Antibody Fv design against a DUF2283 domain-containing protein

The target is a DUF2283 domain-containing protein from Actinomycetes.

Target sequence: MTPIRVRYDADADAAYFCFADVIHPGEAVLTVPVGGVSIDGIVNLDVDAQGRLLGLEVLNARRLLRPEILPSE

Starting Fv, numbered sequentially along each chain: VH: QVQLVQSGAEVRKPGASVTVSCKTSGYNFAIYDYVWVRQAPGQGLEWMGVIKRTFGRQYFAQKFKGRVTLTRDTSTSTVFMELSSLRSDDTAIYYCARISYVEDGEDPSYVFEFWGQGTLVTVSS VL: DIVMTQSPLSLPVTPGEAASISCRSSQSLAFLFVPNFLDWYLQKPGQSPQLLIYLGSYRFTGVPHRFSGSGSGTEFTLKISRVEAEDVGVYYCMQSHRGYTFGQGTKVEIK

Computed backbone of the complex, before any changes:
């Protein structure tokens, strides 16, 4: 079972959950924001040309995610 | 008070490169994506590429792959577009725009909400 | 790549007339729970583009109600119920389903 990698961008306060080992430039053809939830942030779905989910982007990550989820890098 | 202010007009010869800057103010630069769109004289709008907030990932229209580079400098809140190997048909007004989250209806979306004033790049011999 | 085709390309109107602009995509612009990755922009003479309609039919903040968008899948329409002088300019549809592609534009002018 391949572990899911989590990367964190401190400037954007964004966590990225990678569902593929490598996401090549241009592979994520569509970003879909998730609506209808009452949270203090945004969850985005990155999707490829075949409609498969490549990753999850969580904005306002330090507020929305438990601290142990975020990489200490 | 969101503003995107672009650098001034440029003139270049064929084969050269040009860089257009887009300096932003009035908001947190780092949490948004930015697009570049150009418009040749008397022509329509043409998307060139996007630079994403997360890790500065870039995506380009196929037409511009290999010739365009997008960069950003978070410390100056500025996005840059460099176009290389210029040709006369690259003469255009180049716009930057901020992609913004909107949720006025039942469904959220990302839209090109705030645009720079445009930068004329003229390529002539 | 998705091709976006607008018609008409030129639309002279008398003030107070209705106007209708068509936009067709080469592929469906629906995906998951989002029905239409299609936006409409207006570029007034000498100005940068401005957003009018997103997701096919939602009016952006401050956009007058005389503007309406409809359609789904591959066929979309922007209507202006009563054209005013400040509505002159070039109207673009744009798909955001795969990258971004603008239609050719429809130039609306007062005759």
């Amino acid at each position: 079972m391949t572990p899911i990698r989590v990367r964190y961008d401190a400037d954007a306060d964004a966590a990225y959950f990678c569902f593929a080992d490598v996401i090549h430039p241009g592979e994520a053809v569509l970003t879909v924001p998730v609506g209808g939830v009452s949270i203090d942030g945004i969850v985005n779905l990155d999707v490829d040309a075949q409609g498969r989910l490549l990753g999850l982007e969580v904005l306002n990550a330090r507020r929305l995610l438990r601290p142990e989820i975020l990489p200490s890098e | 008070q969101v503003q995107l202010v672009q650098s001034g007009a440029e003139v270049r010869k064929p084969g050269a490169s040009v860089t257009v800057s887009c300096k932003t103010s009035g908001y947190n630069f780092a949490i948004y994506d930015y697009v570049w769109v150009r418009q040749a004289p008397g022509q329509g709008l043409e998307w060139m590429g996007v630079i994403k907030r997360t890790f500065g990932r870039q995506y380009f229209a196929q037409k511009f792959k290999g010739r365009v580079t997008l960069t950003r400098d978070t410390s100056t809140s500025t996005v840059f577009m460099e176009l290389s190997s210029l040709r006369s048909d690259d003469t255009a007004i180049y716009y930057c725009a901020r992609i913004s989250y909107v949720e006025d209806g039942e469904d959220p979306s990302y839209v090109f909400e705030f645009w720079g004033q445009g930068t004329l790049v003229t390529v002539s011999s | 790549d998705i091709v976006m085709t607008q018609s008409p390309l030129s639309l002279p109107v008398t003030p107070g007339e209705a106007a209708s602009i068509s936009c067709r995509s080469s592929q469906s612009l629906a995906f998951l729970f989002v029905p239409n990755f299609l936006d409409w922009y207006l570029q007034k003479p000498g100005q940068s583009p401005q957003l009018l309609i997103y997701l096919g039919s939602y009016r952006f903040t401050g956009v007058p109600h005389r503007f309406s968008g409809s359609g789904s899948g591959t066929e979309f329409t922007l209507k202006i119920s009563r054209v005013e002088a400040e509505d002159v300019g070039v109207y673009y549809c744009m798909q955001s389903h795969r990258g971004y592609t603008f239609g050719q534009g429809t130039k609306v002018e007062i005759k």

All structures and binding effects here are model predictions, and experiments might show something different.

1. Predicted affinity after heavy F55V + heavy E103S + light G99P is reduced. Heavy Phe55, in CDR-H2, lies against target Arg7, Tyr8 and Asp9 and hydrogen bonds to Asp9 through the backbone. The smaller valine keeps only a backbone bond, now to Arg7, and heavy Thr54 loses its bond to target Glu57. Light Pro99 touches target Val29 but lacks the amide hydrogen for the backbone pairing glycine made there. Heavy 103 contributes little either way. Both the lost ring and the lost pairing could matter.

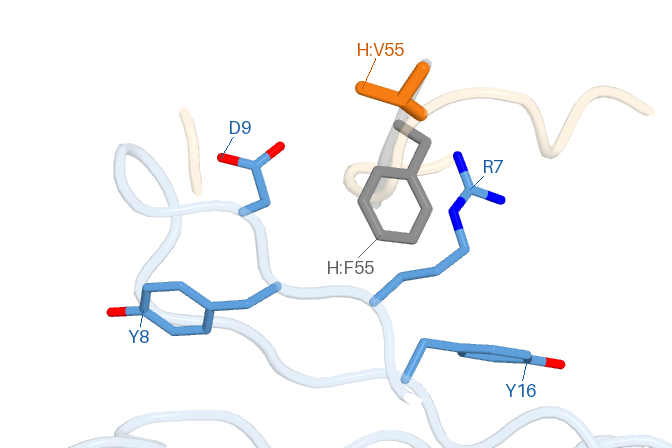
Heavy F55V near target Arg7, Tyr8, Asp9 and Tyr16, with the old side chain gray, the new one orange and target residues blue. The close-ups each come from a single predicted structure, whose polar contacts are dashed; only those that persist from model to model count as bonds in the text.

2. The model places heavy S109H about level with the best design so far, still the starting Fv. Serine and histidine at this CDR-H3 position both just graze target Pro33, so the larger side chain appears to add nothing useful.

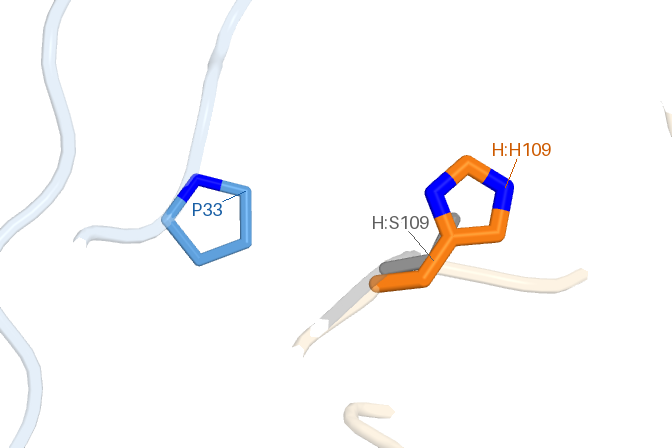
Heavy S109H beside target Pro33.

3. With light H97G, predicted binding goes up, and the edit is carried forward. Histidine and glycine in CDR-L3 both only brush target Val29 and Leu30, so the effect is probably indirect, perhaps through extra room for the loops to settle. Heavy Thr54 now reaches target Asp9, heavy Phe55 reaches Tyr16, and light Leu32 replaces light Phe31 against Val47. Heavy Arg53 moves off target Ala12, and light Arg98 off Val29.

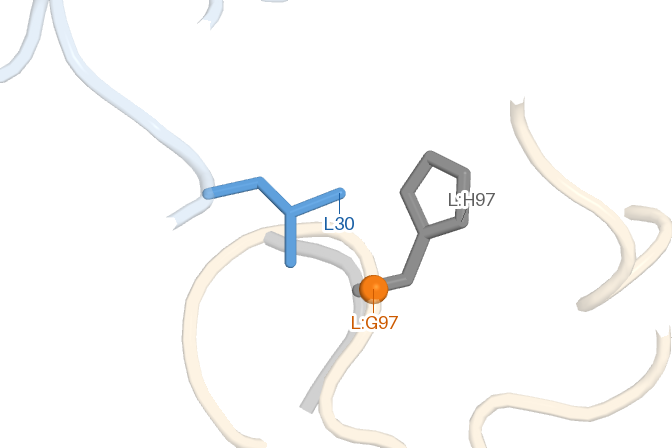
Light H97G beside target Leu30.

4. The heavy R57H + light F37Y + light G97L variant's computed affinity decreases sharply. Heavy Arg57, in CDR-H2, rests on target Tyr16 and forms salt bridges with Asp46 and Glu57. Histidine, shorter and mostly neutral, does neither, and heavy Thr54 also loses its bond to Glu57. Light Tyr37 keeps phenylalanine's contact with target Leu30, which light Leu97 hardly reaches. Losing arginine is a plausible cause, though renewed bulk at light 97 may contribute.

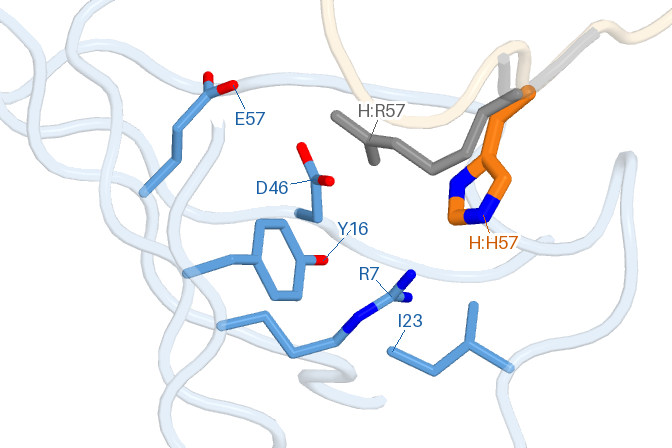
Heavy R57H with target Arg7, Tyr16, Ile23, Asp46 and Glu57.

5. Modelled affinity after heavy R53P + heavy E106D + light G97Y is much reduced. Heavy Arg53 lays its long side chain against target Leu59. Proline gives that up and may also distort CDR-H2. Light Tyr97 gains contact with target Leu30, but light Leu32 and Phe33 come away from target Val47 and Leu45, while heavy Asp106 only skims Gly36. The damage cannot be assigned to one edit.

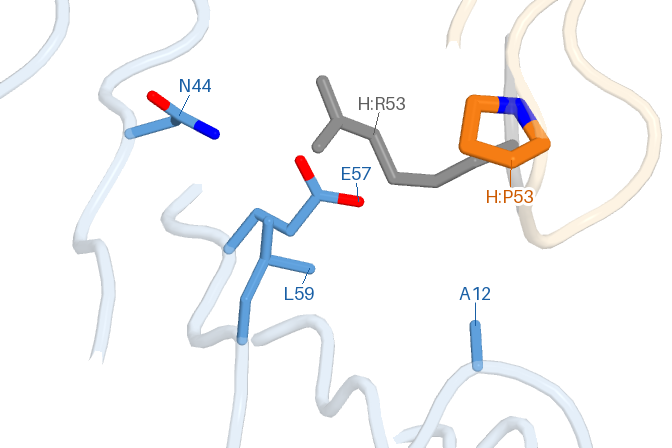
Heavy R53P with target Ala12, Asn44, Glu57 and Leu59.

6. Heavy T54V is predicted to fall below the best design so far. Valine resembles threonine in shape but has no hydroxyl, so it sits against target Tyr16 and Glu57 without the hydrogen bond to Glu57. Heavy Arg57 loses its salt bridge to that glutamate, and heavy Phe55 slips off target Tyr8 and Asp9. New bonds to target Tyr16 and Gly26 do not compensate. In this version of the loop, the hydroxyl seems to organize a polar network.

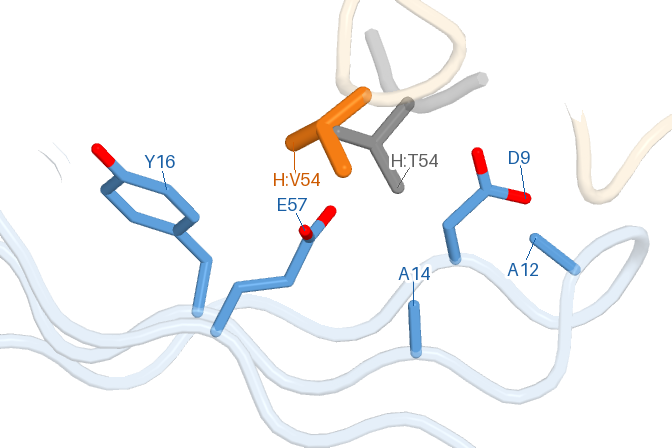
Heavy T54V with target Asp9, Ala12, Ala14, Tyr16 and Glu57.

7. If heavy I31T + light F60A + light G99L is applied, predicted binding stays about flat. Heavy Thr31, in CDR-H1, meets target Ala12 as isoleucine did, and light 60 remains outside the interface. Light Leu99 turns a faint contact with target Val29 into side-chain packing and a backbone hydrogen bond. Meanwhile heavy Thr54 leaves target Asp9 and heavy Arg57 leaves Tyr16, so gains and losses may cancel.

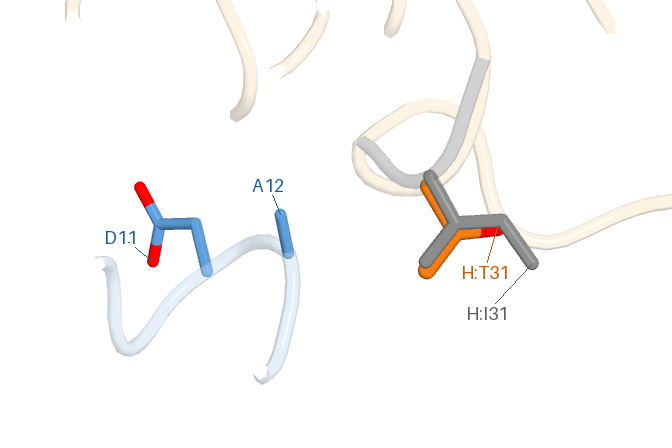
Heavy I31T near target Asp11 and Ala12.

8. The heavy I31V + heavy R53I + heavy Y101W variant's predicted affinity decreases greatly. Heavy Val31 still touches target Ala12, and heavy Trp101, in CDR-H3, covers Pro33 and Ile42 as tyrosine did. The clear loss is at heavy 53, where isoleucine fails to reach target Leu59. Together with candidate 5, this suggests that arginine's length or charge matters, although a poor fit of the bulkier tryptophan cannot be excluded.

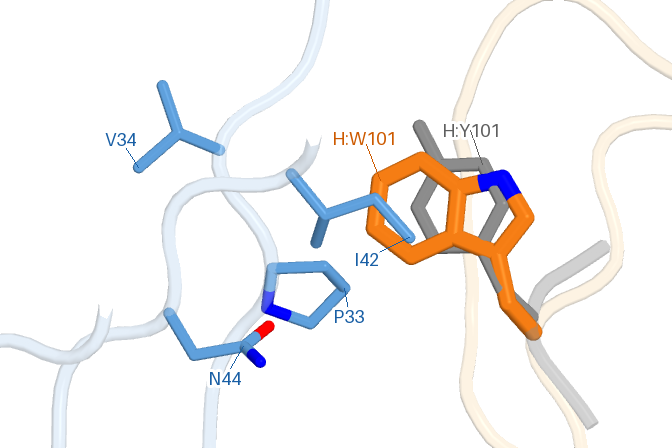
Heavy Y101W with target Pro33, Val34, Ile42 and Asn44.

9. Predicted affinity after heavy T54V + heavy R57W + light G99Y is improved, and all three edits are kept. Light Gly99 had little hold on target Val29. Tyrosine pairs with that residue's backbone, spreads across Gly26, Ala28 and Val29, and hydrogen bonds to the backbone of Gly26. Heavy Val54 and Trp57 keep the packing on target Asp9 and Tyr16 respectively, but give up the polar links to Asp46 and Glu57.

Since T54V was unfavorable alone, context matters. The hydroxyl may be dispensable once an aromatic ring replaces heavy Arg57, or the gains from light Tyr99 may simply outweigh its loss.

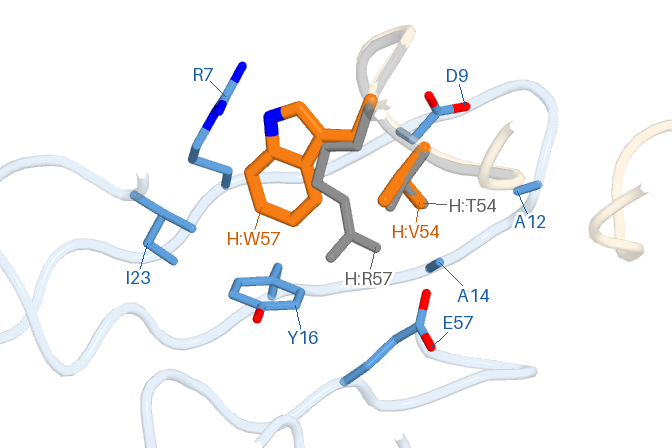
Heavy T54V and heavy R57W with target Arg7, Asp9, Ala12, Ala14, Tyr16, Ile23 and Glu57.

10. The model puts heavy K52S + heavy F55W + light R98M far below the best design so far. Heavy Ser52 lacks lysine's reach to hydrogen bond with target Thr31. Heavy Trp55 extends to target Ala14, Ala15 and Glu57, but loses Tyr8 and the backbone bond to Asp9, and heavy Arg53 leaves Leu59. Light Met98 keeps target Val29 and adds Ala49. The larger ring may push CDR-H2 out of position despite its wider footprint.

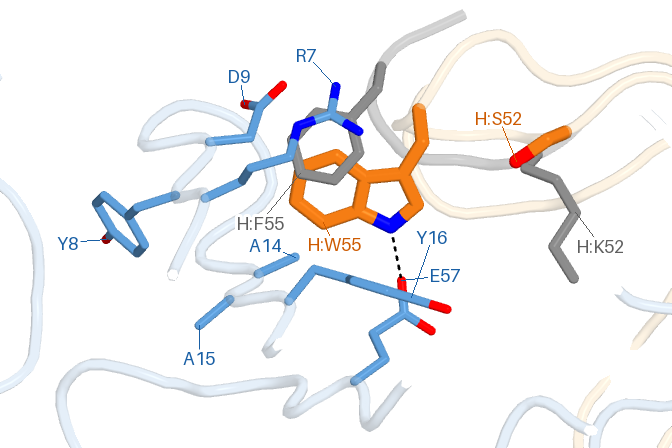
Heavy F55W and heavy K52S with target Arg7, Tyr8, Asp9, Ala14, Ala15, Tyr16 and Glu57.

11. With heavy F55H + heavy W57Y + heavy Y110A, binding is expected to drop steeply. Heavy His55 retains only target Arg7, and heavy Tyr57 no longer rests on Tyr16. In CDR-H3, heavy Ala110 gives up tyrosine's packing on target Pro33 and Asn44 and its hydrogen bond to Asn44. Heavy Tyr101 takes over that bond, but this apparently cannot offset smaller side chains at all three sites.

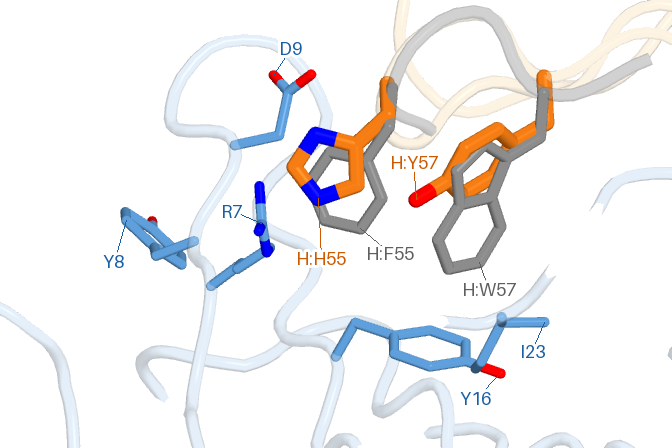
Heavy F55H and heavy W57Y with target Arg7, Tyr8, Asp9, Tyr16 and Ile23.

12. The heavy D33N + light A30R + light Y100H variant's computed affinity increases, and it becomes the best design so far. These positions, in CDR-H1, CDR-L1 and CDR-L3, make no lasting target contact before or after, and heavy Lys52 even loses its bond to target Thr31. The contacts do not explain the gain. A more positive charge facing this acidic target is one possibility, and altered loop support is another.

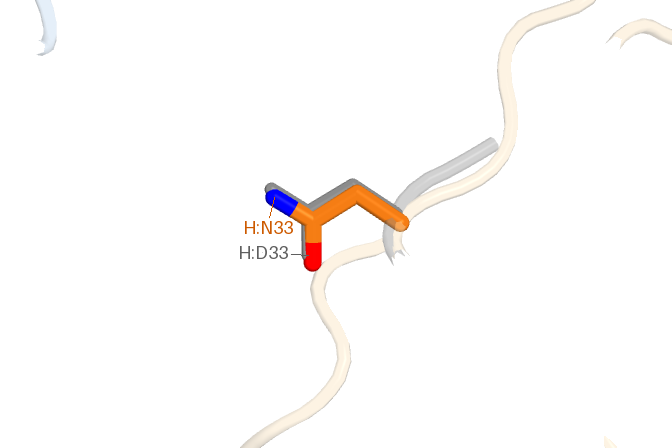
Heavy D33N, with no target residue close enough to be drawn.

13. Predicted affinity after heavy P108S is essentially unchanged. Proline in CDR-H3 sits against target Pro33 and Gly35, whereas serine hydrogen bonds to the backbone of both. Heavy Trp57 also picks up target Pro25. Packing and hydrogen bonding seem to serve equally well here, and proline stays.

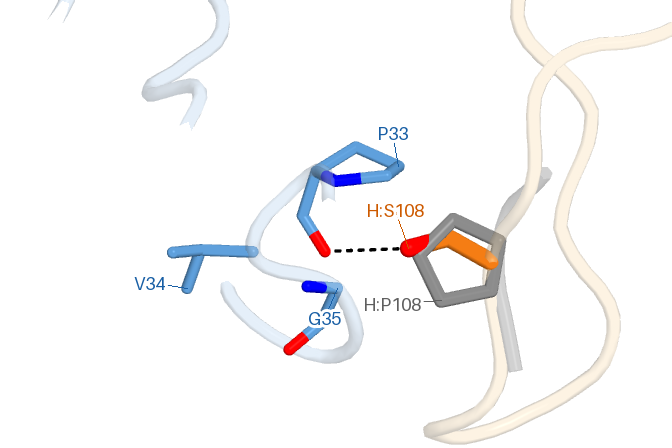
Heavy P108S with target Pro33, Val34 and Gly35.

14. Modelling places heavy Y101N + heavy P108G + light F31Y far below the best design so far. The binding arrangement is too uncertain for new contacts to be described. The edits remove heavy Tyr101's ring from target Pro33 and Ile42, swap a rigid proline against Pro33 and Gly35 for flexible glycine, and add a hydroxyl to the ring facing Leu30. A loosened CDR-H3 is a reasonable but unconfirmed explanation.

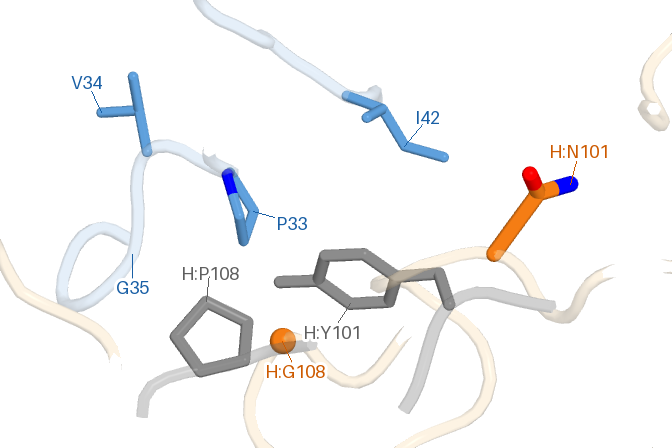
Heavy Y101N and heavy P108G with target Pro33, Val34, Gly35 and Ile42.

15. If heavy F55V is applied alone, predicted binding goes down. Phenylalanine spans target Arg7, Tyr8, Asp9 and Tyr16 and makes the backbone bond to Asp9. Valine merely grazes Arg7 and Asp9, and neighboring heavy Val54 loses Asp9 too. This isolates an edit from candidate 1 and suggests that the ring holds CDR-H2 against the target strand.

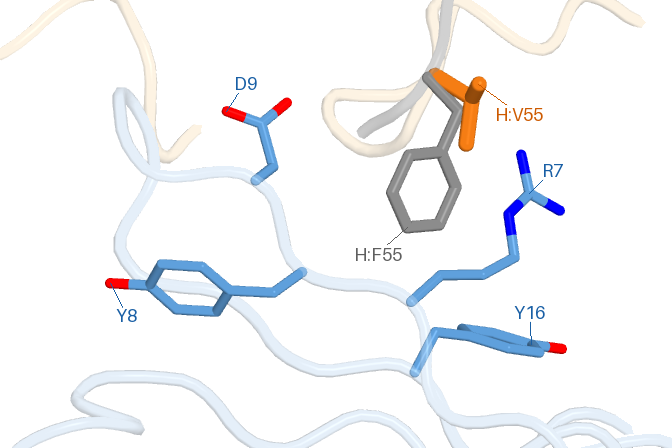
Heavy F55V with target Arg7, Tyr8, Asp9 and Tyr16.

16. The heavy E106D variant's modelled affinity is roughly maintained. Glutamate at this CDR-H3 position has no stable target contact, while the shorter aspartate, with the same charge, settles against target Gly36. That contact appears to be worth little, and the edit is not kept.

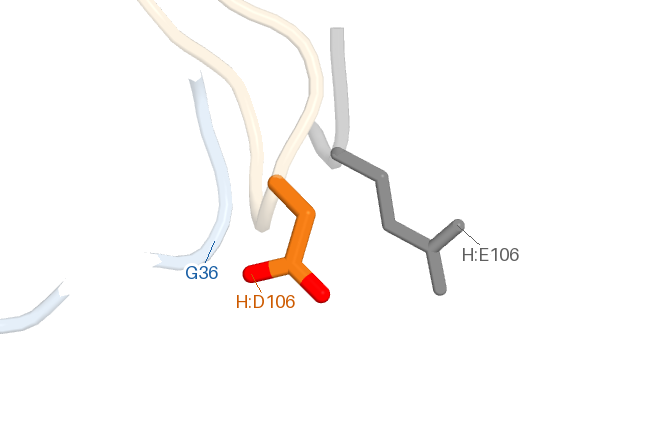
Heavy E106D beside target Gly36.

17. Predicted affinity after heavy E106D + heavy P108S + light G56A is about unchanged. Heavy Asp106 again meets target Gly36, and heavy Ser108 again trades proline's packing for bonds to the backbone of Pro33 and Gly35. Light 56, in CDR-L2, stays clear of the target. Combining the two individually neutral heavy edits reveals no added benefit.

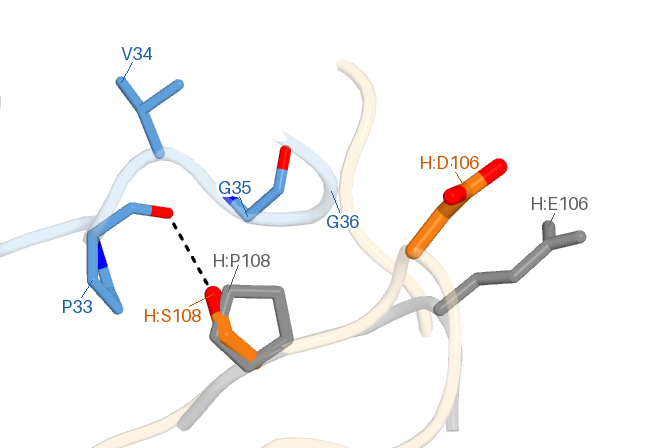
Heavy P108S and heavy E106D with target Pro33, Val34, Gly35 and Gly36.

The best design overall is candidate 12, carrying heavy D33N + T54V + R57W and light A30R + H97G + G99Y + Y100H. It is predicted to bind far better than the starting Fv, and its interface is modelled with confidence.

Final sequence: VH: QVQLVQSGAEVRKPGASVTVSCKTSGYNFAIYNYVWVRQAPGQGLEWMGVIKRVFGWQYFAQKFKGRVTLTRDTSTSTVFMELSSLRSDDTAIYYCARISYVEDGEDPSYVFEFWGQGTLVTVSS VL: DIVMTQSPLSLPVTPGEAASISCRSSQSLRFLFVPNFLDWYLQKPGQSPQLLIYLGSYRFTGVPHRFSGSGSGTEFTLKISRVEAEDVGVYYCMQSGRYHTFGQGTKVEIK

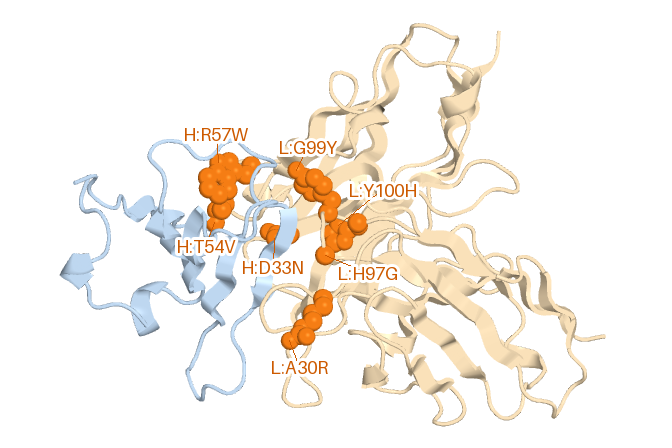
The final complex, with the target pale blue, the binder pale orange and side chains that differ from the start shown as orange spheres.

Against this target, the predictions favor aromatic side chains over the exposed strands, secured by hydrogen bonds. In CDR-H2, phenylalanine suits heavy 55, covering target Arg7 to Asp9 and Tyr16. Heavy 53 appears to need a long, positive arginine, which in the final model lies against target Ala12 and Leu59 and forms a salt bridge with Glu57. Heavy 54 and 57 can be a polar threonine and arginine, or valine and tryptophan when accompanied by light Tyr99.

In CDR-H3, the favored designs keep heavy Tyr101 over target Pro33 and Ile42, and heavy Tyr110 on Pro33 and Asn44, with proline or serine at heavy 108. On the light chain, Phe31, Phe33 and Phe37 cover the hydrophobic patch of target Leu30, Val32 and Leu45. The predictions also favor glycine at light 97 and a tyrosine at light 99 that grips target Gly26 and Val29.

They argue against valine at heavy 55, and against valine at heavy 54 while heavy Arg57 remains. On weaker evidence from combined edits, they also disfavor histidine or tryptophan at heavy 55, histidine or tyrosine at heavy 57, replacing heavy Arg53, shrinking the CDR-H3 tyrosines and restoring bulk at light 97.